# Tuning a nanobody against a cyanobacterial chorismate mutase

Our target is a chorismate mutase from Cyanophyceae, or possibly one domain of it: MTVRAIRGATTATDDSAIAIQEATYELLDIIEARNHDVLYLPDVVSVIFSVTHDLRQIFPAATARHRPGWENIPLLDVQQMYVKQGLPKCIRCLIQFNTLDPALKVHHVYLHQAKGLRPDWG

Our starting binder is a nanobody of 122 residues: QVQLVESGGGSVQPGGSLRLSCVVSGYTDDIRFMGWFRQVPGKGLEWVSGINLIVGLTYYADSVKGRFTISQDNAKNTVYLQMNSLKPEDTAMYYCAAAYRFALTPDRYAYWGKGTQVTVSS

The two are predicted to dock like this:
Amino acid sequence: MTVRAIRGATTATDDSAIAIQEATYELLDIIEARNHDVLYLPDVVSVIFSVTHDLRQIFPAATARHRPGWENIPLLDVQQMYVKQGLPKCIRCLIQFNTLDPALKVHHVYLHQAKGLRPDWG
Amino acid sequence: QVQLVESGGGSVQPGGSLRLSCVVSGYTDDIRFMGWFRQVPGKGLEWVSGINLIVGLTYYADSVKGRFTISQDNAKNTVYLQMNSLKPEDTAMYYCAAAYRFALTPDRYAYWGKGTQVTVSS
């Protein structure tokens, strides 16, 4: 048994609760879709969200916990460290999960303006 | 430059079916999400259904779940809304709309069709 992780990132269109919710749902929907073969939600250990300080209206975890299958997943929202000229309005997540296969391939998901964060992770 | 043209509206009896079509033309490289909205006289626009064009995920308002099915035909650049078990409450002008990303509110959609009327009456 080992722990693997899926990394995701996206941007919200603005600092409104609806925009943060839409960005969070979209990111998690695509993560689950692209990792359908490897990501079994009961095996998820935890999910950490980080947000840049310009997103203040709602926690991404408040959106995520109402998703089917997410009811019992430990979720944590943290403040993304400020970096000058860093990507604004950015929501990042790290999904950690148990697996029996340490060599499985995961599909990291980078959306919208966040695509530039990890061009090497395609 | 992007144009959306709806068709398939009309009059039916309660319990009947209609299939709406939305043909997308023009430059579409950044369009990733399509939605259907409806407007009942005296009310605002109501989001009905949506589809992520990249991964094929479909979404439905609670009022239409189990009765409506959204789908796409990429070869024809067309999105469909199959409406079954129609009720008088479904009477509305139906609009297709396109967005750069997942969205549930009208102000997030960049391109709109002119609408097609659906009337359900005995």

Let's look at the site. The target offers a helical surface with acidic E22, E26 and D29 set among I18, Y25, I30 and A33. Beside it lie T10 and T11 in a strand, and T13, D14 and H112 in loops. We number each chain sequentially, without an antibody numbering scheme.

The nanobody approaches with its CDR2 and CDR3 loops. In CDR2, L57 and Y59 meet the target's D29. In CDR3, R101 and R108 form salt bridges to target acids, while F102, L104 and T105 follow the helical surface.

Every structure and outcome here is computed, and nothing comes from a binding experiment. We compare each mutant with the current lead, the best design up to that point.

## R101F, T105K and R108H

Our first mutant, R101F with T105K and R108H, ranks far worse, and we keep the starting design. The model finds no reliable placement for it. In the lead, R101 pairs with the target's E26, R108 pairs with D14 and E22, and T105 rests against I18. Losing both arginines on an acidic surface is a plausible cause, though we cannot separate the three mutations.

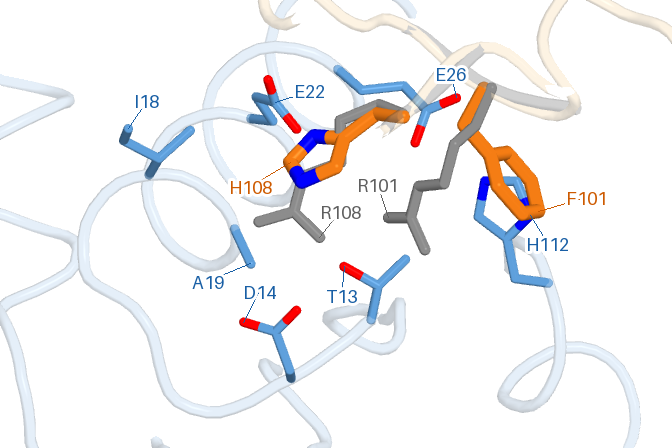
R101F and R108H overlaid on the earlier pose near target D14, E22, E26 and H112, with old side chains gray, new ones orange and target residues blue. Throughout, dashed lines are the polar contacts of just the one model drawn; the text follows the consensus of the predictions, so the two can differ.

## R32N, N52S and F102Y

Together, R32N, N52S and F102Y are expected to help, and this mutant becomes the current lead. In CDR1, asparagine removes a positive charge near the target's K115. In CDR2, position 52 gives up a faint contact with target I30, which the binder's I54 now leans on. Y102 keeps the phenylalanine's contacts with target E22 and E26 and adds Y25.

Less repulsion and broader ring contact may both contribute, apparently outweighing the loss of R101's salt bridge and L104's backbone hydrogen bond.

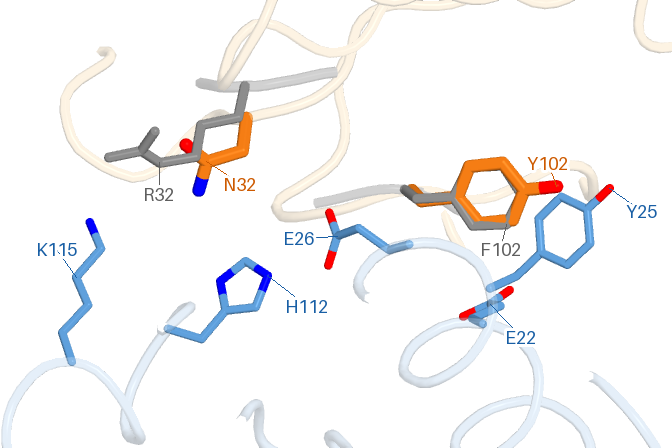
F102Y and R32N with target E22, Y25, E26, H112 and K115.

## Y100D

Y100D ranks better, so we carry it forward. Both tyrosine and aspartate only graze the target's H112 from this CDR3 position. Elsewhere, L104 regains its backbone hydrogen bond to target E22, while R108 loses its packing against that residue. The loop may be settling differently, but the contacts at position 100 don't explain the gain.

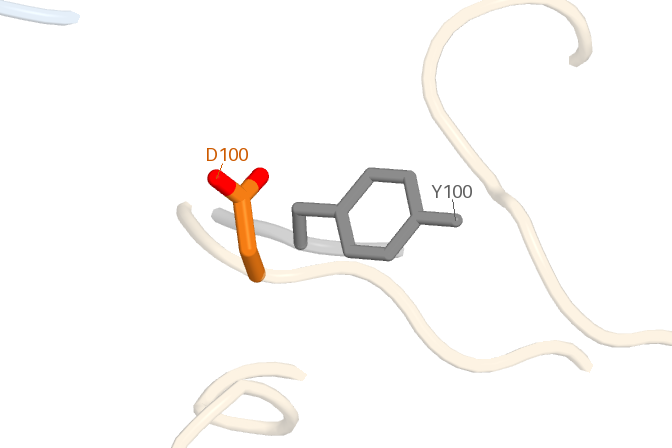
Y100D, with no target residue near enough to draw.

## L57E, Y102R and R108L

With L57E, Y102R and R108L, the nanobody is far less likely to bind, by the model, and the lead stands. No dependable complex emerges, so we reason from the old contacts. Glutamate would put a negative charge beside the target's D29. Arginine replaces a ring lying across E22, Y25 and E26, and leucine cannot reproduce R108's bonds to T13 and D14. Any of these could be responsible.

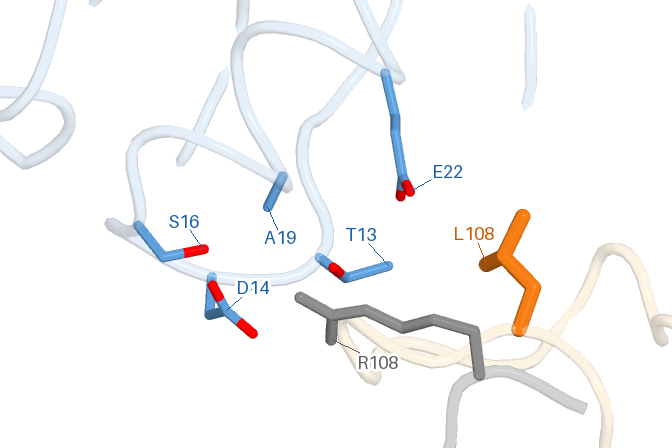
R108L overlaid on the earlier pose, with target T13, D14, S16, A19 and E22.

## L57S

L57S ranks worse and is set aside. The leucine lies against the target's D29 and A33, whereas the shorter serine only brushes A33. In this setting, we seem to give up packing and get no polar bond in return.

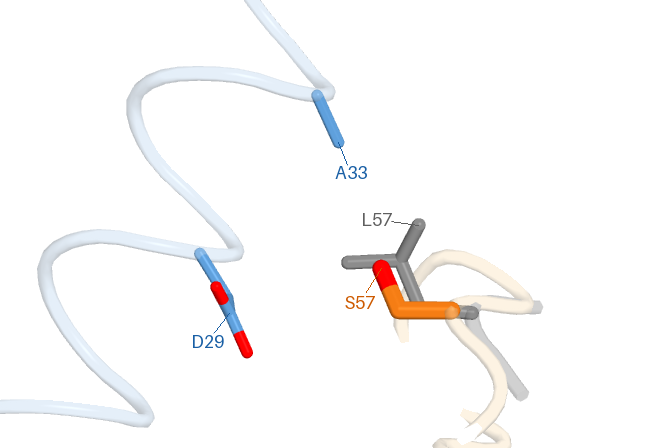
L57S beside target D29 and A33.

## D100Y, L104F and R108K

The model ranks D100Y, L104F and R108K better, giving us a new lead. The restored Y100 still only skims the target's H112. F104 keeps the backbone hydrogen bond to target E22 and lays its ring against I18, E22 and Y25. K108 retains arginine's bonds to T13 and D14 and also pairs with E22.

Their neighbors adjust too. Y102 now hydrogen-bonds to the target's D29, and R101 recovers its E26 salt bridge but loses a bond to Q113. L57 slips off A33, and Y59 packs less against D29. Fuller coverage of the helical surface is a reasonable explanation, but no single mutation can claim the credit.

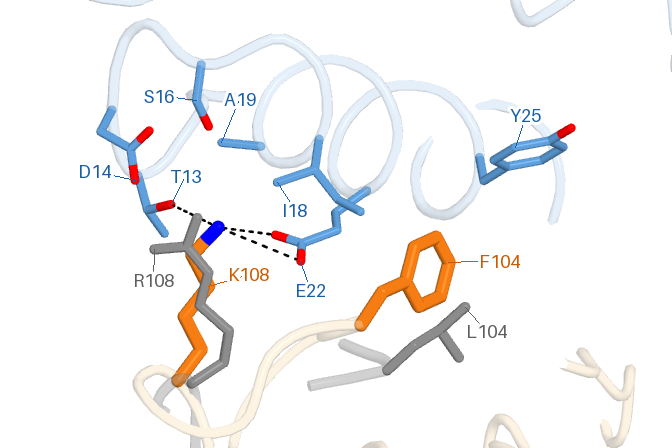
R108K and L104F with target T13, D14, I18, E22 and Y25.

## I54P, Y59R and F104H

Combining I54P, Y59R and F104H is expected to hurt badly, and we leave the lead alone. The model cannot settle on a binding arrangement. Proline removes the isoleucine touching target I30 and may distort CDR2. Arginine replaces a tyrosine that contacts both Y25 and D29, and histidine offers a smaller, more polar ring to I18 and Y25. The shared theme may be lost hydrophobic contact.

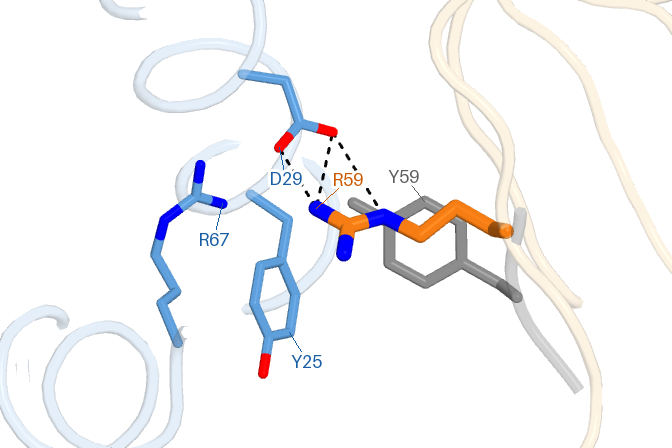
Y59R overlaid on the earlier pose, with target Y25, D29 and R67.

## V55T

V55T leaves the ranking about unchanged, so valine stays. This CDR2 valine touches the target's I30 and A33, and threonine touches D29 and I30 instead. Their similar branched shapes probably let either fill the space.

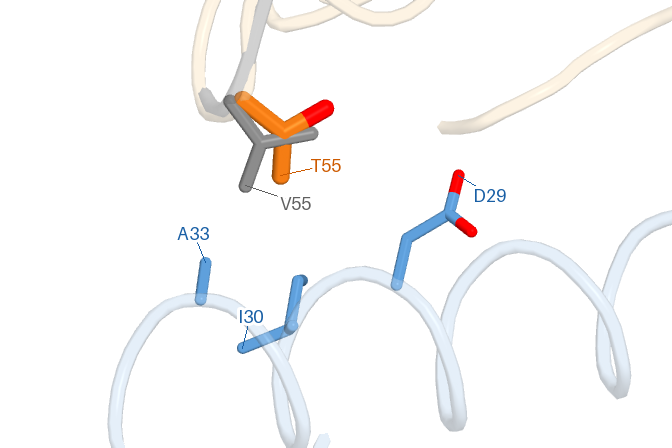
V55T among target D29, I30 and A33.

## Y100P, Y102F and K108R

The mutant carrying Y100P, Y102F and K108R ranks far worse and is dropped. P100 remains marginal to the interface, though proline could constrain the loop. F102 loses tyrosine's contacts with target D29 and the backbone hydrogen bond to E26. R108 keeps the salt bridges but loses the bond to T13 and the packing against E22.

F104 and T105 also withdraw from the target's Y25 and I18, respectively. Despite some gains at L57, Y59 and R101, CDR3 appears less well seated.

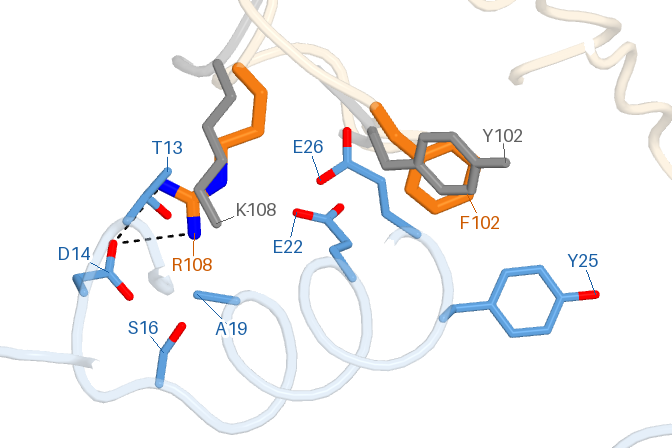
Y102F and K108R with target T13, D14, E22, Y25 and E26.

## V55G

We expect V55G to hurt, going by the model, and we retain valine. Glycine abandons the contacts with the target's I30 and A33 and only just reaches D29. Since threonine is tolerated, the position seems to need some bulk, which need not be purely hydrophobic.

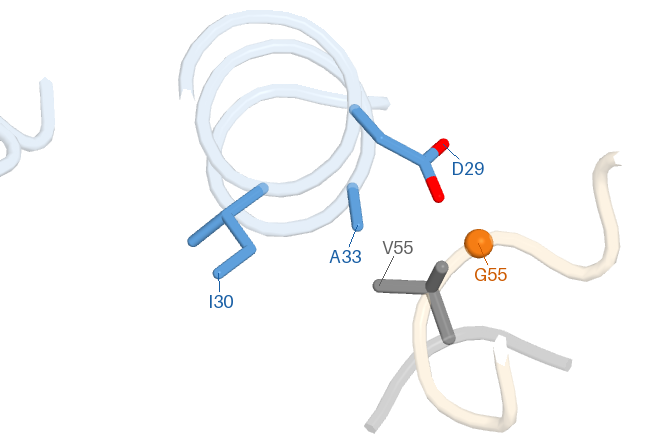
V55G beside target D29, I30 and A33.

## R101A

R101A makes binding far less likely, by the model, and is not kept. The arginine hydrogen-bonds to the backbone of target T11, lies against T13 and H112, and pairs with E26. Alanine retains only glancing contact with E26 and H112. Here we have an isolated mutation, and it suggests that arginine's reach and polar tip anchor this side of the interface.

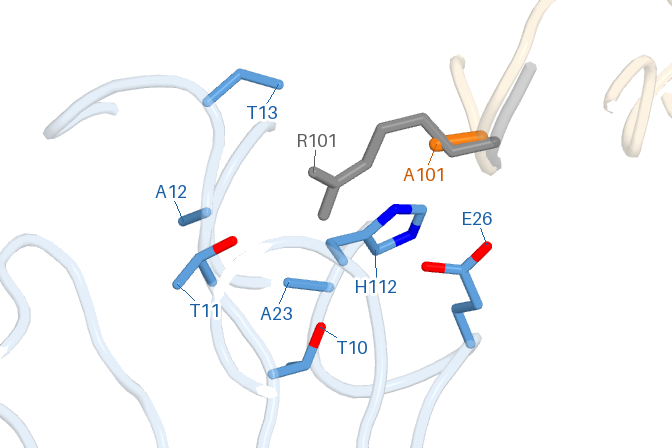
R101A with target T11, T13, E26 and H112.

## L57P, Y59W and Y100T

For L57P, Y59W and Y100T, the ranking is about level, and the lead is unchanged. Proline preserves leucine's contact with target D29. Tryptophan still meets Y25 but loses tyrosine's hydrogen bond to D29, and T100 stays at the fringe near H112. R101's salt bridge also disappears. These losses seem affordable, although opposing effects could be cancelling.

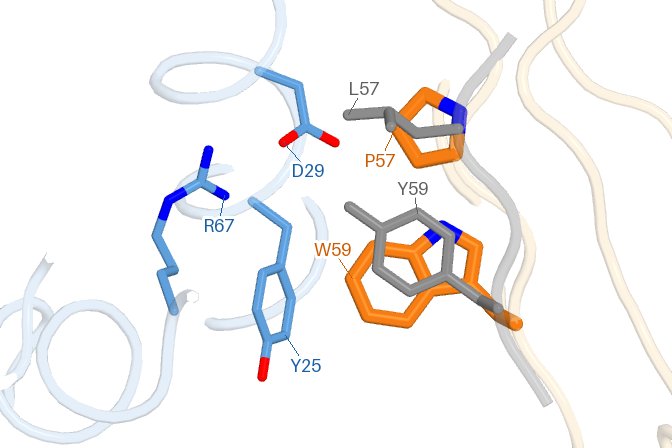
Y59W and L57P with target Y25, D29 and R67.

## L57S

On the current lead, L57S ranks better, and we adopt it. Serine trades leucine's packing against target D29 for a hydrogen bond to it, while R101 loses its salt bridge to E26.

Why does the same mutation now fare differently? In the earlier lead, leucine also covers A33, and the replacing serine finds no hydrogen bond. With the intervening CDR3 mutations in place, there appears to be less to lose and a polar partner within reach.

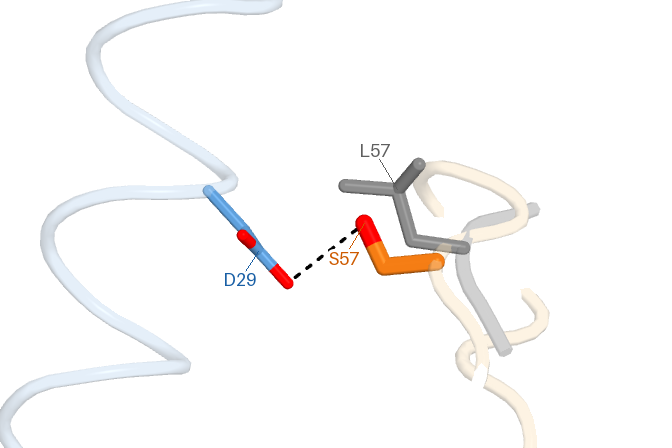
L57S next to target D29.

## V55A, Y102F and F104Y

V55A, Y102F and F104Y together are expected to hurt a great deal, so we discard them. Alanine loses the target's A33, F102 loses D29, and Y104 loses Y25. Although I54 picks up target I30, the binder's Y59, T105 and K108 all shed packing contacts. The interface thins in several places, and we cannot apportion the damage.

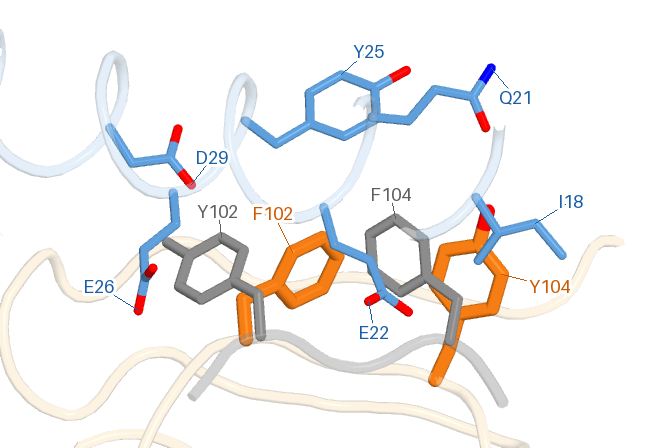
Y102F and F104Y with target I18, E22, Y25, E26 and D29.

## V55G, Y102F and K108E

Next, V55G with Y102F and K108E ranks far worse, and the lead holds. The predicted placement is too uncertain to read. Glycine removes the side chain touching target D29, I30 and A33, and phenylalanine lacks the hydroxyl for bonding to D29. Glutamate reverses the charge facing D14 and E22, probably turning attraction into repulsion.

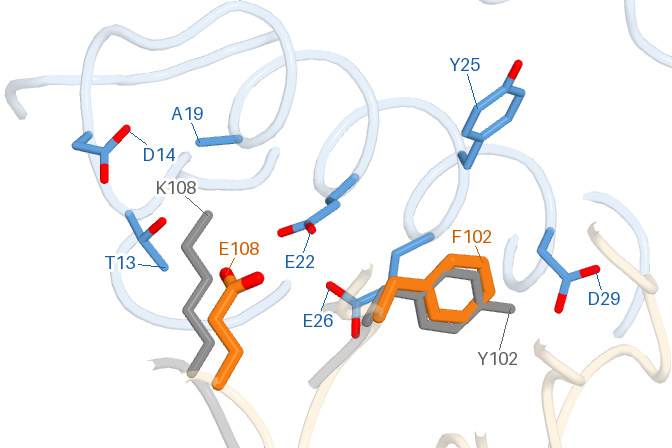
Y102F and K108E overlaid on the earlier pose, with target D14, E22, Y25, E26 and D29.

## Y102R

By the model, Y102R alone is far less likely to bind, and tyrosine stays. You might think arginine would suit the target's E22, E26 and D29, yet no credible complex results. Tyrosine spreads across those residues and Y25, so its flat shape probably matters more here than complementary charge.

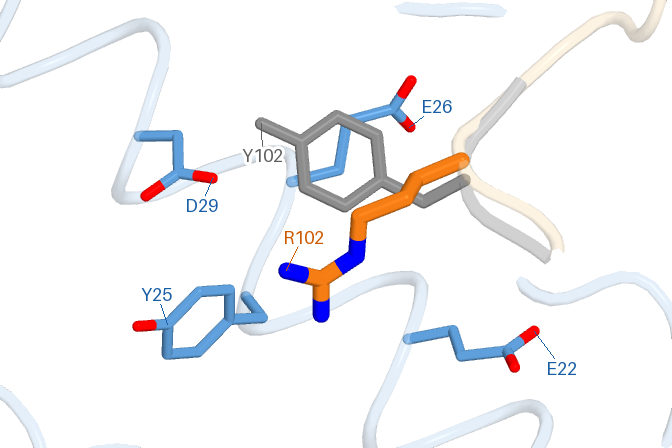
Y102R overlaid on the earlier pose, with target E22, Y25, E26 and D29.

## Y102F

Y102F by itself ranks far worse, and we do not take it forward. The ring still contacts the target's E22, Y25 and E26, and the backbone hydrogen bond survives. However, both the packing and the hydrogen bond at D29 vanish. V55 and K108 lose some packing, and R101's recovered salt bridge does not compensate. We can infer that the hydroxyl matters greatly in this lead, and its absence may contribute to the poor showing of the combinations containing Y102F.

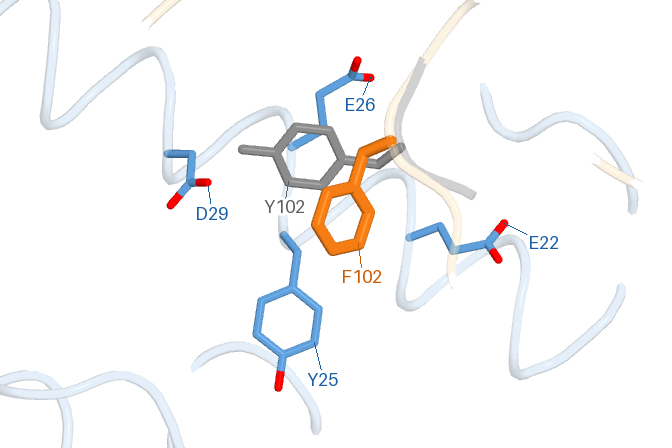
Y102F with target E22, Y25, E26 and D29.

## What this target wants

Our best design carries R32N, N52S, L57S, F102Y, L104F and R108K. It ranks far better than the start and has a confidently predicted interface.

Here is its sequence: QVQLVESGGGSVQPGGSLRLSCVVSGYTDDINFMGWFRQVPGKGLEWVSGISLIVGSTYYADSVKGRFTISQDNAKNTVYLQMNSLKPEDTAMYYCAAAYRYAFTPDKYAYWGKGTQVTVSS

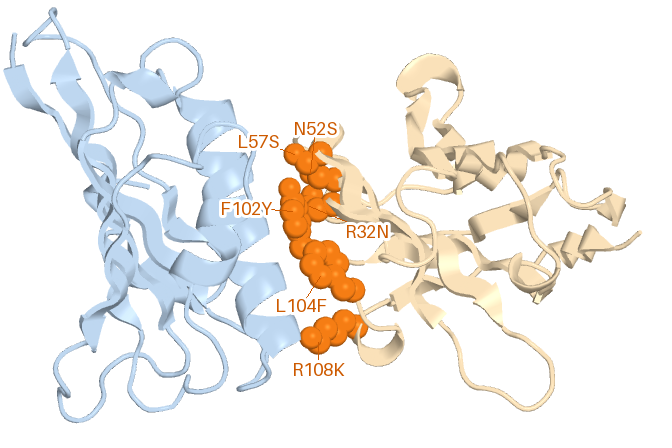
The final complex, with the target pale blue, the binder pale orange and side chains that differ from the start as orange spheres.

The predictions favor an interface carried mainly by CDR3. Position 101 wants arginine, reaching the target's T11, T13 and H112, even without a salt bridge to E26. Position 102 wants tyrosine, with its ring on the helical surface and its hydroxyl at D29. Phenylalanine at 104, covering I18 and Y25, and lysine at 108, facing D14 and E22, are favored as part of a combination. T105 adds contact with I18.

In CDR2, the predictions favor a small branched side chain at 55, an aromatic ring at 59 against target Y25, and serine at 57 provided it can bond to D29. Binder position 100 appears more permissive.

They argue against shrinking 55 to glycine or 101 to alanine, against phenylalanine or arginine at 102, and, less directly, against losing the positive charge at 108. Acidic as this surface is, the model favors positive charge in particular places, with rings and well-placed hydroxyls covering much of the rest.